# A minibinder for a HypC/HybG/HupF family chaperone

The target was a HypC/HybG/HupF family hydrogenase formation chaperone from Eubacteriales.

Target sequence: MCLGVPVKVLLVDRNDNVAIVDNSGVELRVNISLLSEVSVGEYVMIHAGFAIGKVDLAEARESLKVWKEFIEYVSTYES

Starting binder: NRLERTVELFIELVRLMRKMGYEFSDEELRVIDIVIALGNNLVEIGGEEKDVVNLPKAFFFSDSPEEAKRILRKIAERNGLSDVYDEVAAQ

Here is the predicted structure of the unmutated complex.
Amino acid sequence: MCLGVPVKVLLVDRNDNVAIVDNSGVELRVNISLLSEVSVGEYVMIHAGFAIGKVDLAEARESLKVWKEFIEYVSTYES
Amino acid sequence: NRLERTVELFIELVRLMRKMGYEFSDEELRVIDIVIALGNNLVEIGGEEKDVVNLPKAFFFSDSPEEAKRILRKIAERNGLSDVYDEVAAQ
């Protein structure tokens, strides 16, 4: 499980304190009970199945760009 | 230089996580310090690229800080950097 990757909120269900997020094309269900305000289209940081903080769009894009380059490097050396 | 770039990417990812508000535990911070110290030393001595790449992988993909430290210790030992590991891990 990748730690500290920002994900885009696709759907919010406040009744169940759950959001559906997009993690590089894979939809994940996360608990949002730690955050008082979460909207569709926002980016959040997830940890252990929980959204733990909202992320500014520019910082989310920057983080994802660096993360993609890092993944390319580590994929070359998988064993 | 690919070795330097790998270390730079790790540092930038950690910085961005902090900037986005992630609060690292004491154990996570210790692992981060070990990764950076070993990474910088491997770059200086011209270590194998697989070892440099495996440093940040230990932080991001291990199940626990304890497992990460075990992996990092093995990399340090393989490269003659056990003293660097011991100094940083004892903080």

All structures and binding outcomes described here were computed, and none was measured in an experiment.

## Round 1: T6P + L13H + K50R + K74E

Carrying T6P + L13H + K50R + K74E, the complex was predicted to be far more stable than the starting one, and this design became the incumbent. In the binder's first helix, L13 had lain against target V66, W67 and F70. Histidine kept the W67 contact and hydrogen-bonded to the backbone of target L3, a link leucine's side chain cannot make.

Binder P6 settled against target Y73, which threonine had only grazed. In the third helix, R50 rested on target Y77 and hydrogen-bonded to its backbone, where lysine had made little contact. Binder position 74 stayed clear of the target, while binder F60 gained a backbone hydrogen bond with target M1. No single change could be credited with the gain.

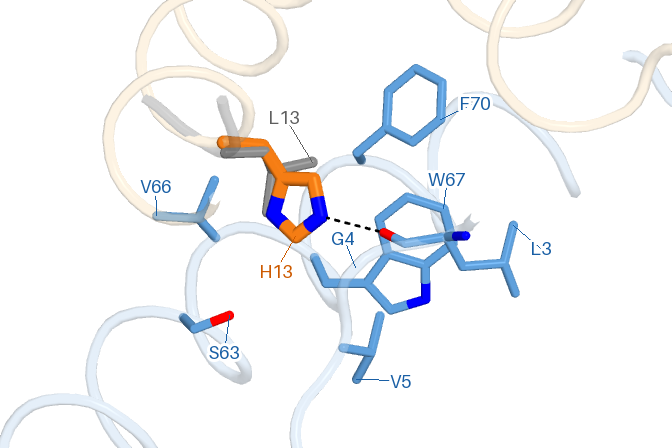
L13H among target L3, G4, V66, W67 and F70, with the old side chain gray, the new one orange and the target's residues blue. Only one of the repeated predictions is pictured each time, with dashes for its possible hydrogen bonds; the description keeps to bonds found in a majority of the models.

## Round 2: L9F

The prediction was that L9F weakened binding greatly. Binder L9, in the first helix, had fitted against target V66, E69, F70 and Y73. Phenylalanine lost V66, and the salt bridge from binder R5 to target E69 disappeared, as did the contact between binder F60 and target F70. The larger ring probably displaced its neighbours, a cost that new hydrogen bonds to target Y73 did not repay.

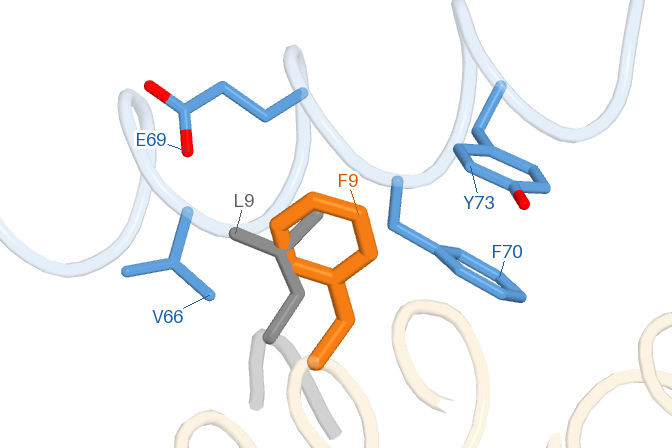
L9F beside target V66, E69, F70 and Y73.

## Round 3: L9A

L9A was a loss for predicted binding. Alanine retained only a faint contact with target V66, and binder L16 also lost touch with that residue. Together with the previous round, this suggested a site that needed filling but was particular about size and shape.

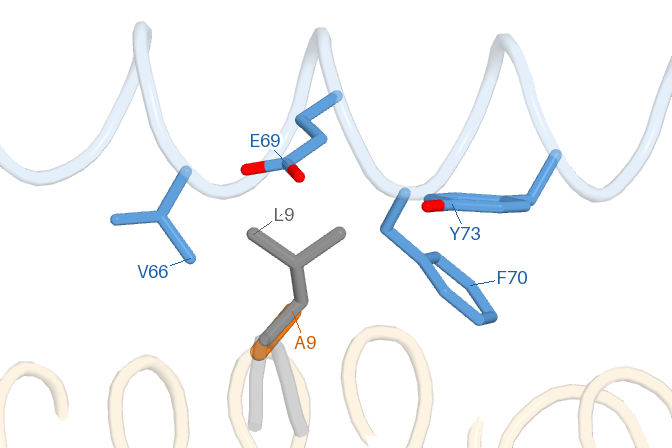
L9A with target V66, E69, F70 and Y73.

## Round 4: L9N + R15L + M17I + F59Y

The L9N + R15L + M17I + F59Y variant showed greatly reduced binding in the model. Binder N9 traded leucine's nonpolar contacts for hydrogen bonds to target E69 and the backbone of target V66. R15L removed a salt bridge with target E62, I17 added a contact with target M45, and binder Y59 left target M1 to brush L3. Binder H13 also lost its bond to target L3. Placing a polar amide on a largely nonpolar patch was one plausible cost among several.

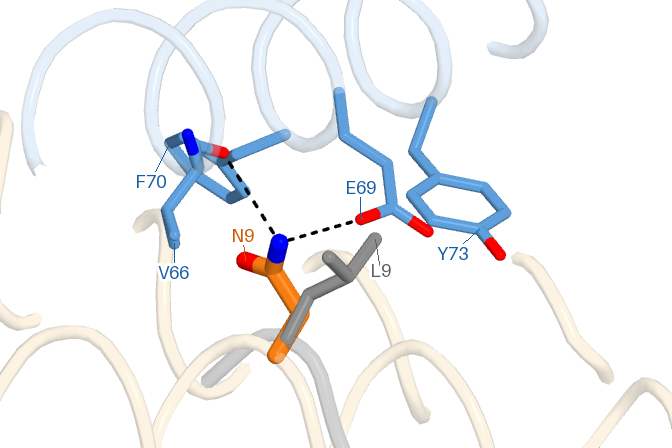
L9N next to target V66, E69, F70 and Y73.

## Round 5: L16F

With L16F, the modelled complex appeared more stable, and the variant became the new incumbent. Leucine, in the binder's first helix, had touched target E62, S63 and V66. Phenylalanine reached P6, M45, V55, E59 and S63 of the target, and binder H13 gained a hydrogen bond to the backbone of target G4. The ring apparently filled a partly hydrophobic hollow beyond leucine's reach. Binder R15 lost its salt bridge with target E62, but binder E12 also moved away from that like charge.

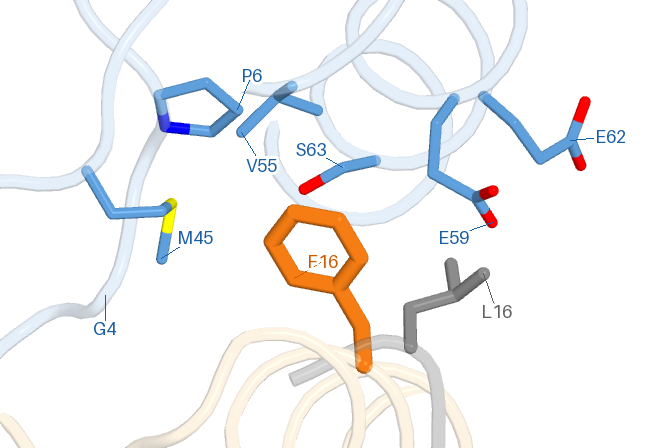
L16F among target P6, M45, V55, E59, E62 and S63.

## Round 6: M17F

M17F was expected to weaken binding greatly. Binder M17 had lain along target C2, L3 and G4, whereas phenylalanine touched G4 and M45. Binder H13 lost its bond to target L3, and binder F16 lost contact with target P6. Flexible, unbranched methionine seemed to follow the target's N-terminal loop in a way a rigid ring could not.

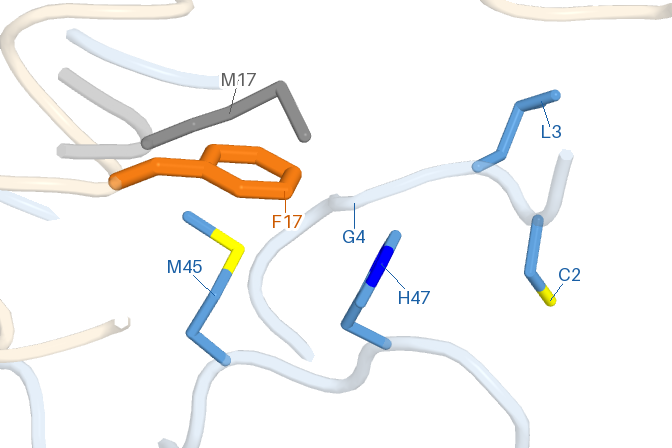
M17F near target C2, L3, G4 and M45.

## Round 7: F16L + M20F + F59L + F61H

F16L + M20F + F59L + F61H was a large predicted loss. The complex could not be modelled reliably, so the new contacts were unknown. The changes undid the gain at binder position 16, enlarged M20 beside target M45 and V55, and removed F59's ring from target M1. They also put polar histidine where F61 had met target L3, W67 and I71. Any of these could have disturbed the hydrophobic fit.

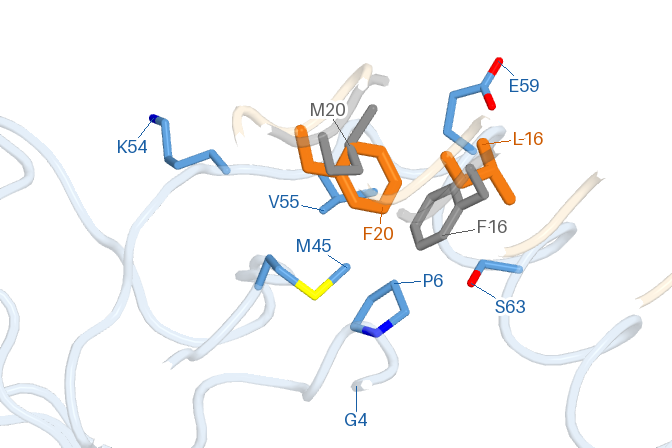
M20F and F16L with target P6, M45, V55, E59 and S63.

## Round 8: E49Q

The E49Q variant showed essentially unchanged predicted binding and was not carried forward. Binder E49, in the third helix, had touched target Y73 and Y77 and hydrogen-bonded to the latter. Glutamine kept only its packing against Y77, so neither the charge nor that hydrogen bond seemed essential.

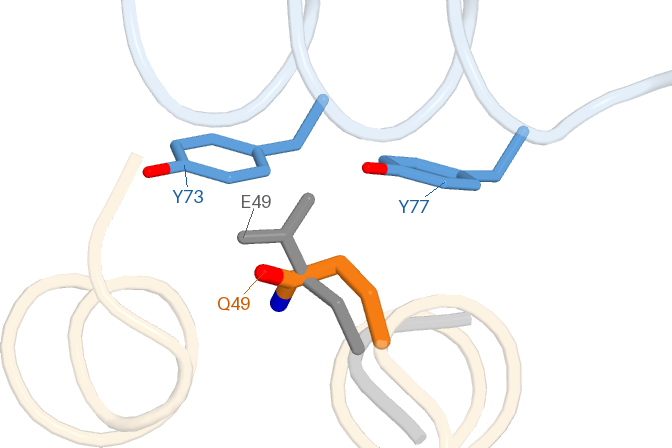
E49Q beside target Y73 and Y77.

## Round 9: F60Y

Carrying F60Y, the computed complex appeared far less stable than the incumbent's. Tyrosine preserved the backbone hydrogen bond with target M1 and the contacts with target L3, W67 and F70, although binder M17 lost touch with L3. The contacts did little to explain so large a loss. Burying a hydroxyl among nonpolar groups was a possible cause.

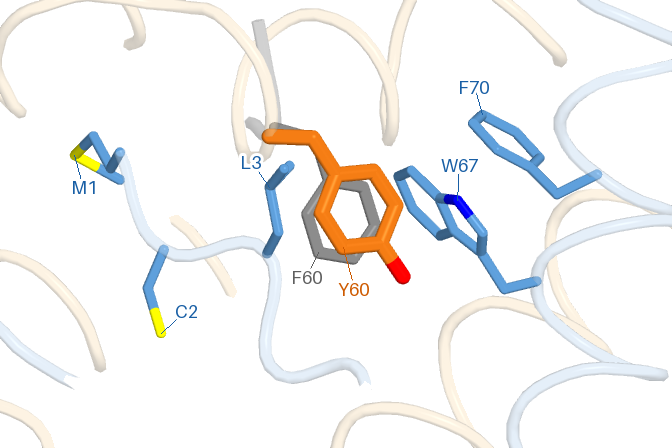
F60Y among target M1, L3, W67 and F70.

## Round 10: L9F + F16K + R50S + K57Q

The model indicated that L9F + F16K + R50S + K57Q weakened binding greatly, and it gave no dependable placement for the binder. L9F had already been costly alone. F16K brought a charge to the ring's site by target M45 and V55, while R50S and K57Q shortened side chains that had reached target Y77 and V74, respectively. Their separate effects could not be resolved.

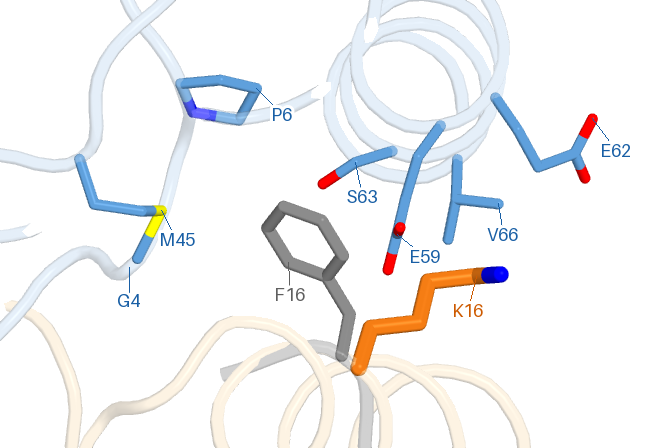
F16K with target P6, M45, E59, E62 and S63.

## Round 11: E12D

E12D was predicted to be about neutral for binding, and the incumbent stood. Glutamate and aspartate alike only skimmed target V66. Shortening this peripheral side chain of the binder, with its charge retained, apparently disturbed little.

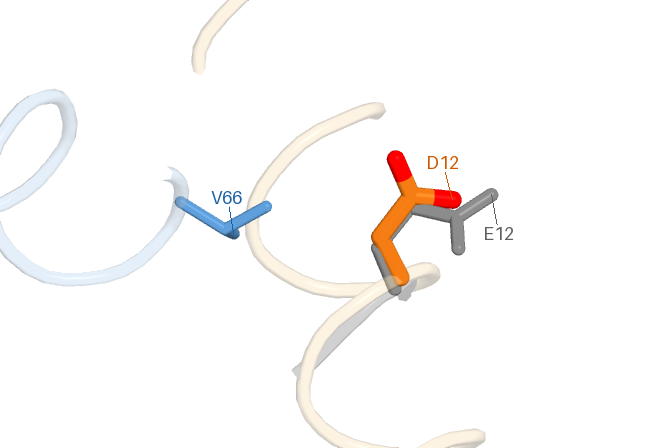
E12D near target V66.

## Round 12: N1W + M17W + R50Y + V53E

The N1W + M17W + R50Y + V53E variant showed much poorer predicted binding, with no trustworthy bound arrangement. Binder N1 had been marginal to the interface, but M17W introduced a larger ring where phenylalanine had already fared badly. R50Y removed the arginine that bonded to target Y77, and V53E put a charge against target Y73, V74 and Y77. Crowding and charge burial were both plausible causes.

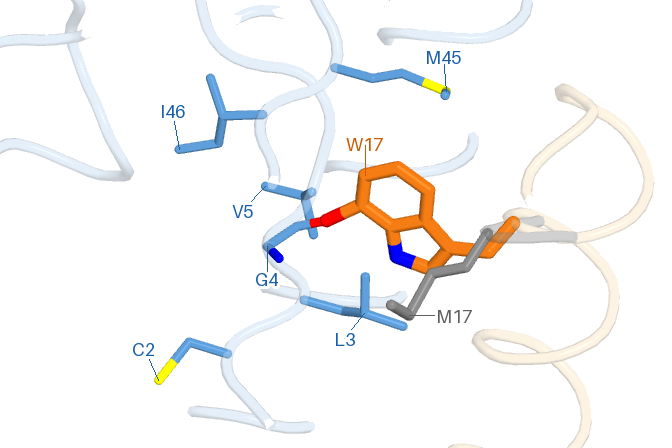
M17W alongside target C2, L3, G4 and M45.

## Round 13: E49K + R50D + F59Y + A68F

With E49K + R50D + F59Y + A68F, the complex was computed to be far less stable, and its geometry was uncertain. The first pair reversed the binder's charges beside target Y77, with aspartate perhaps repelled by nearby target E78. The second pair added a hydroxyl and a bulky ring close to target M1. Either region could have been responsible.

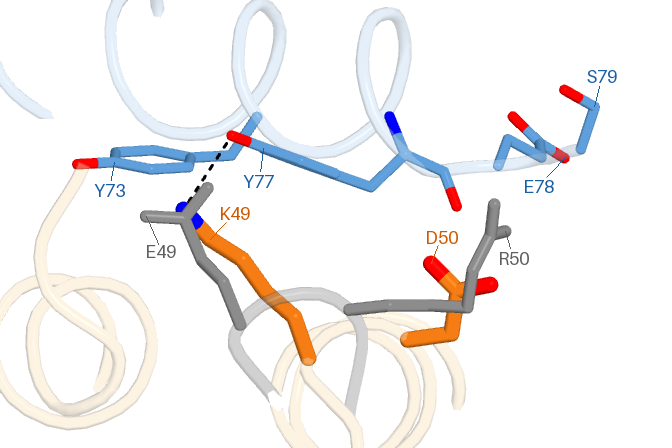
E49K and R50D by target Y73, Y77 and E78.

## Round 14: F16S

F16S was expected to weaken binding. Serine gave up the ring's contacts with target P6, M45, V55 and E59 and scarcely reached S63. Binder M20 picked up contacts with target P6 and S63, apparently without making up the difference. This supported the view that the hollow rewarded a large nonpolar occupant.

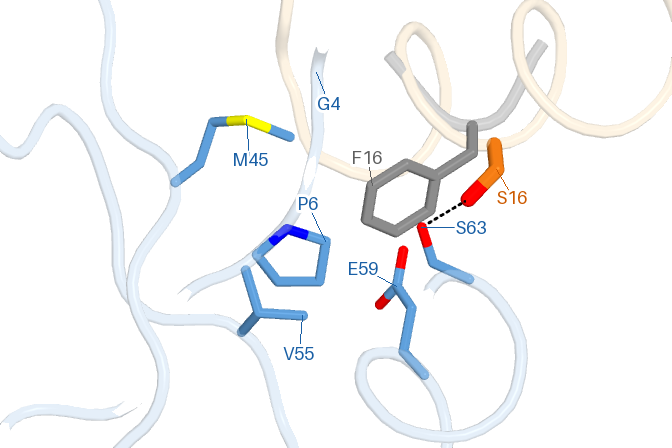
F16S facing target P6, M45, V55, E59 and S63.

## Round 15: P65G

P65G was a loss for modelled binding. Proline, in the binder's fourth helix, had rested against target M1, which glycine hardly contacted. New links to M1 from binder V31 and the backbone of binder F59 did not compensate. The loss may have reflected both the missing ring surface and a more flexible backbone.

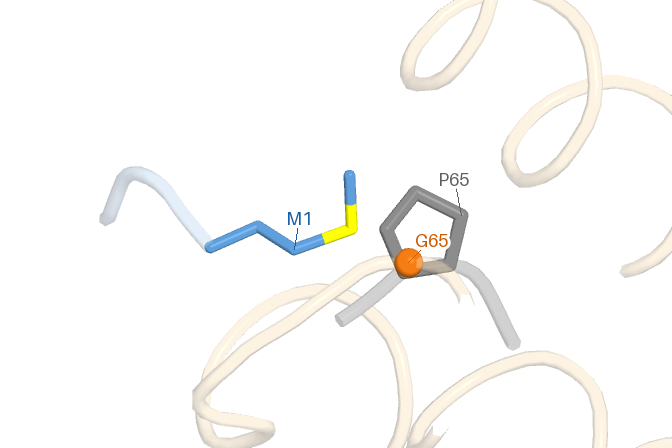
P65G next to target M1.

## Round 16: H13T + F16W + E49Q + V53S

The H13T + F16W + E49Q + V53S variant showed sharply reduced predicted binding, and its position on the target was unresolved. H13T removed the imidazole that bonded to the backbone of target L3 and G4. F16W enlarged a ring that already fitted, and V53S made a nonpolar contact with target Y73, V74 and Y77 smaller and polar. Since E49Q had been neutral alone, the other changes were likelier causes.

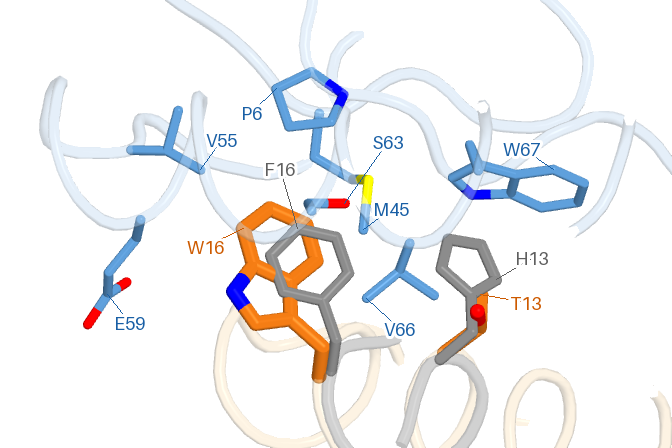
F16W and H13T with target P6, M45, V55, S63, V66 and W67.

## Round 17: N1R + L9I + F16D + V53A

Carrying N1R + L9I + F16D + V53A, the predicted complex appeared far less stable, and no credible binding mode emerged. N1R altered the fringe of the interface, L9I moved the side-chain branch at a shape-sensitive site, and V53A trimmed the surface offered to target V74 and its neighbours. F16D placed a negative charge in the hollow near target E59. That seemed a likely liability, though it was not tested alone.

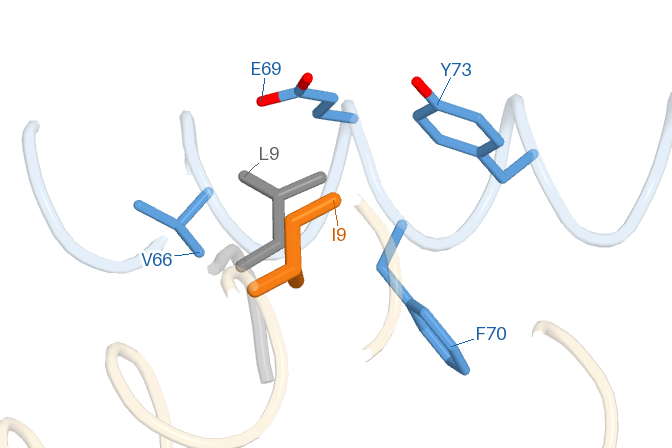
L9I against target V66, E69, F70 and Y73.

## What the target favored

The best design was the incumbent from round 5, carrying T6P + L13H + K50R + K74E + L16F. It was predicted to bind far better than the starting design, with a confidently modelled interface.

Final binder: NRLERPVELFIEHVRFMRKMGYEFSDEELRVIDIVIALGNNLVEIGGEERDVVNLPKAFFFSDSPEEAKRILREIAERNGLSDVYDEVAAQ

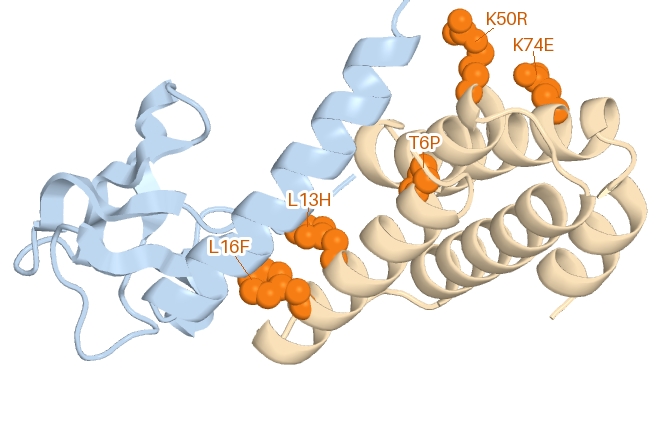
The whole final complex, with the target pale blue, the binder pale orange and the side chains that differ from the start as orange spheres.

The predictions favored closely fitted nonpolar side chains. Single changes supported leucine at binder position 9 against target V66, F70 and Y73, phenylalanine at 16 by target P6, M45 and V55, and phenylalanine at 60 against target L3, W67 and F70. They also supported flexible methionine at 17 along the target's N-terminal loop, and proline at 65 beside target M1. Binder M20, V53, F59 and F61 extended this surface, but were changed only in combinations.

The favored polar contacts included binder H13 and R50 bonding to target backbone, the backbones of binder F60 and S62 holding target M1, and salt bridges from binder R5 and K19 to target E69 and E59. Their individual worth was not established. Binder positions 12 and 49 tolerated conservative changes.

The predictions argued against rings at binder positions 9 and 17, small side chains at 9, 16 and 65, and a hydroxyl on the ring at 60. Less certainly, they also disfavored polar or charged replacements within the hydrophobic face.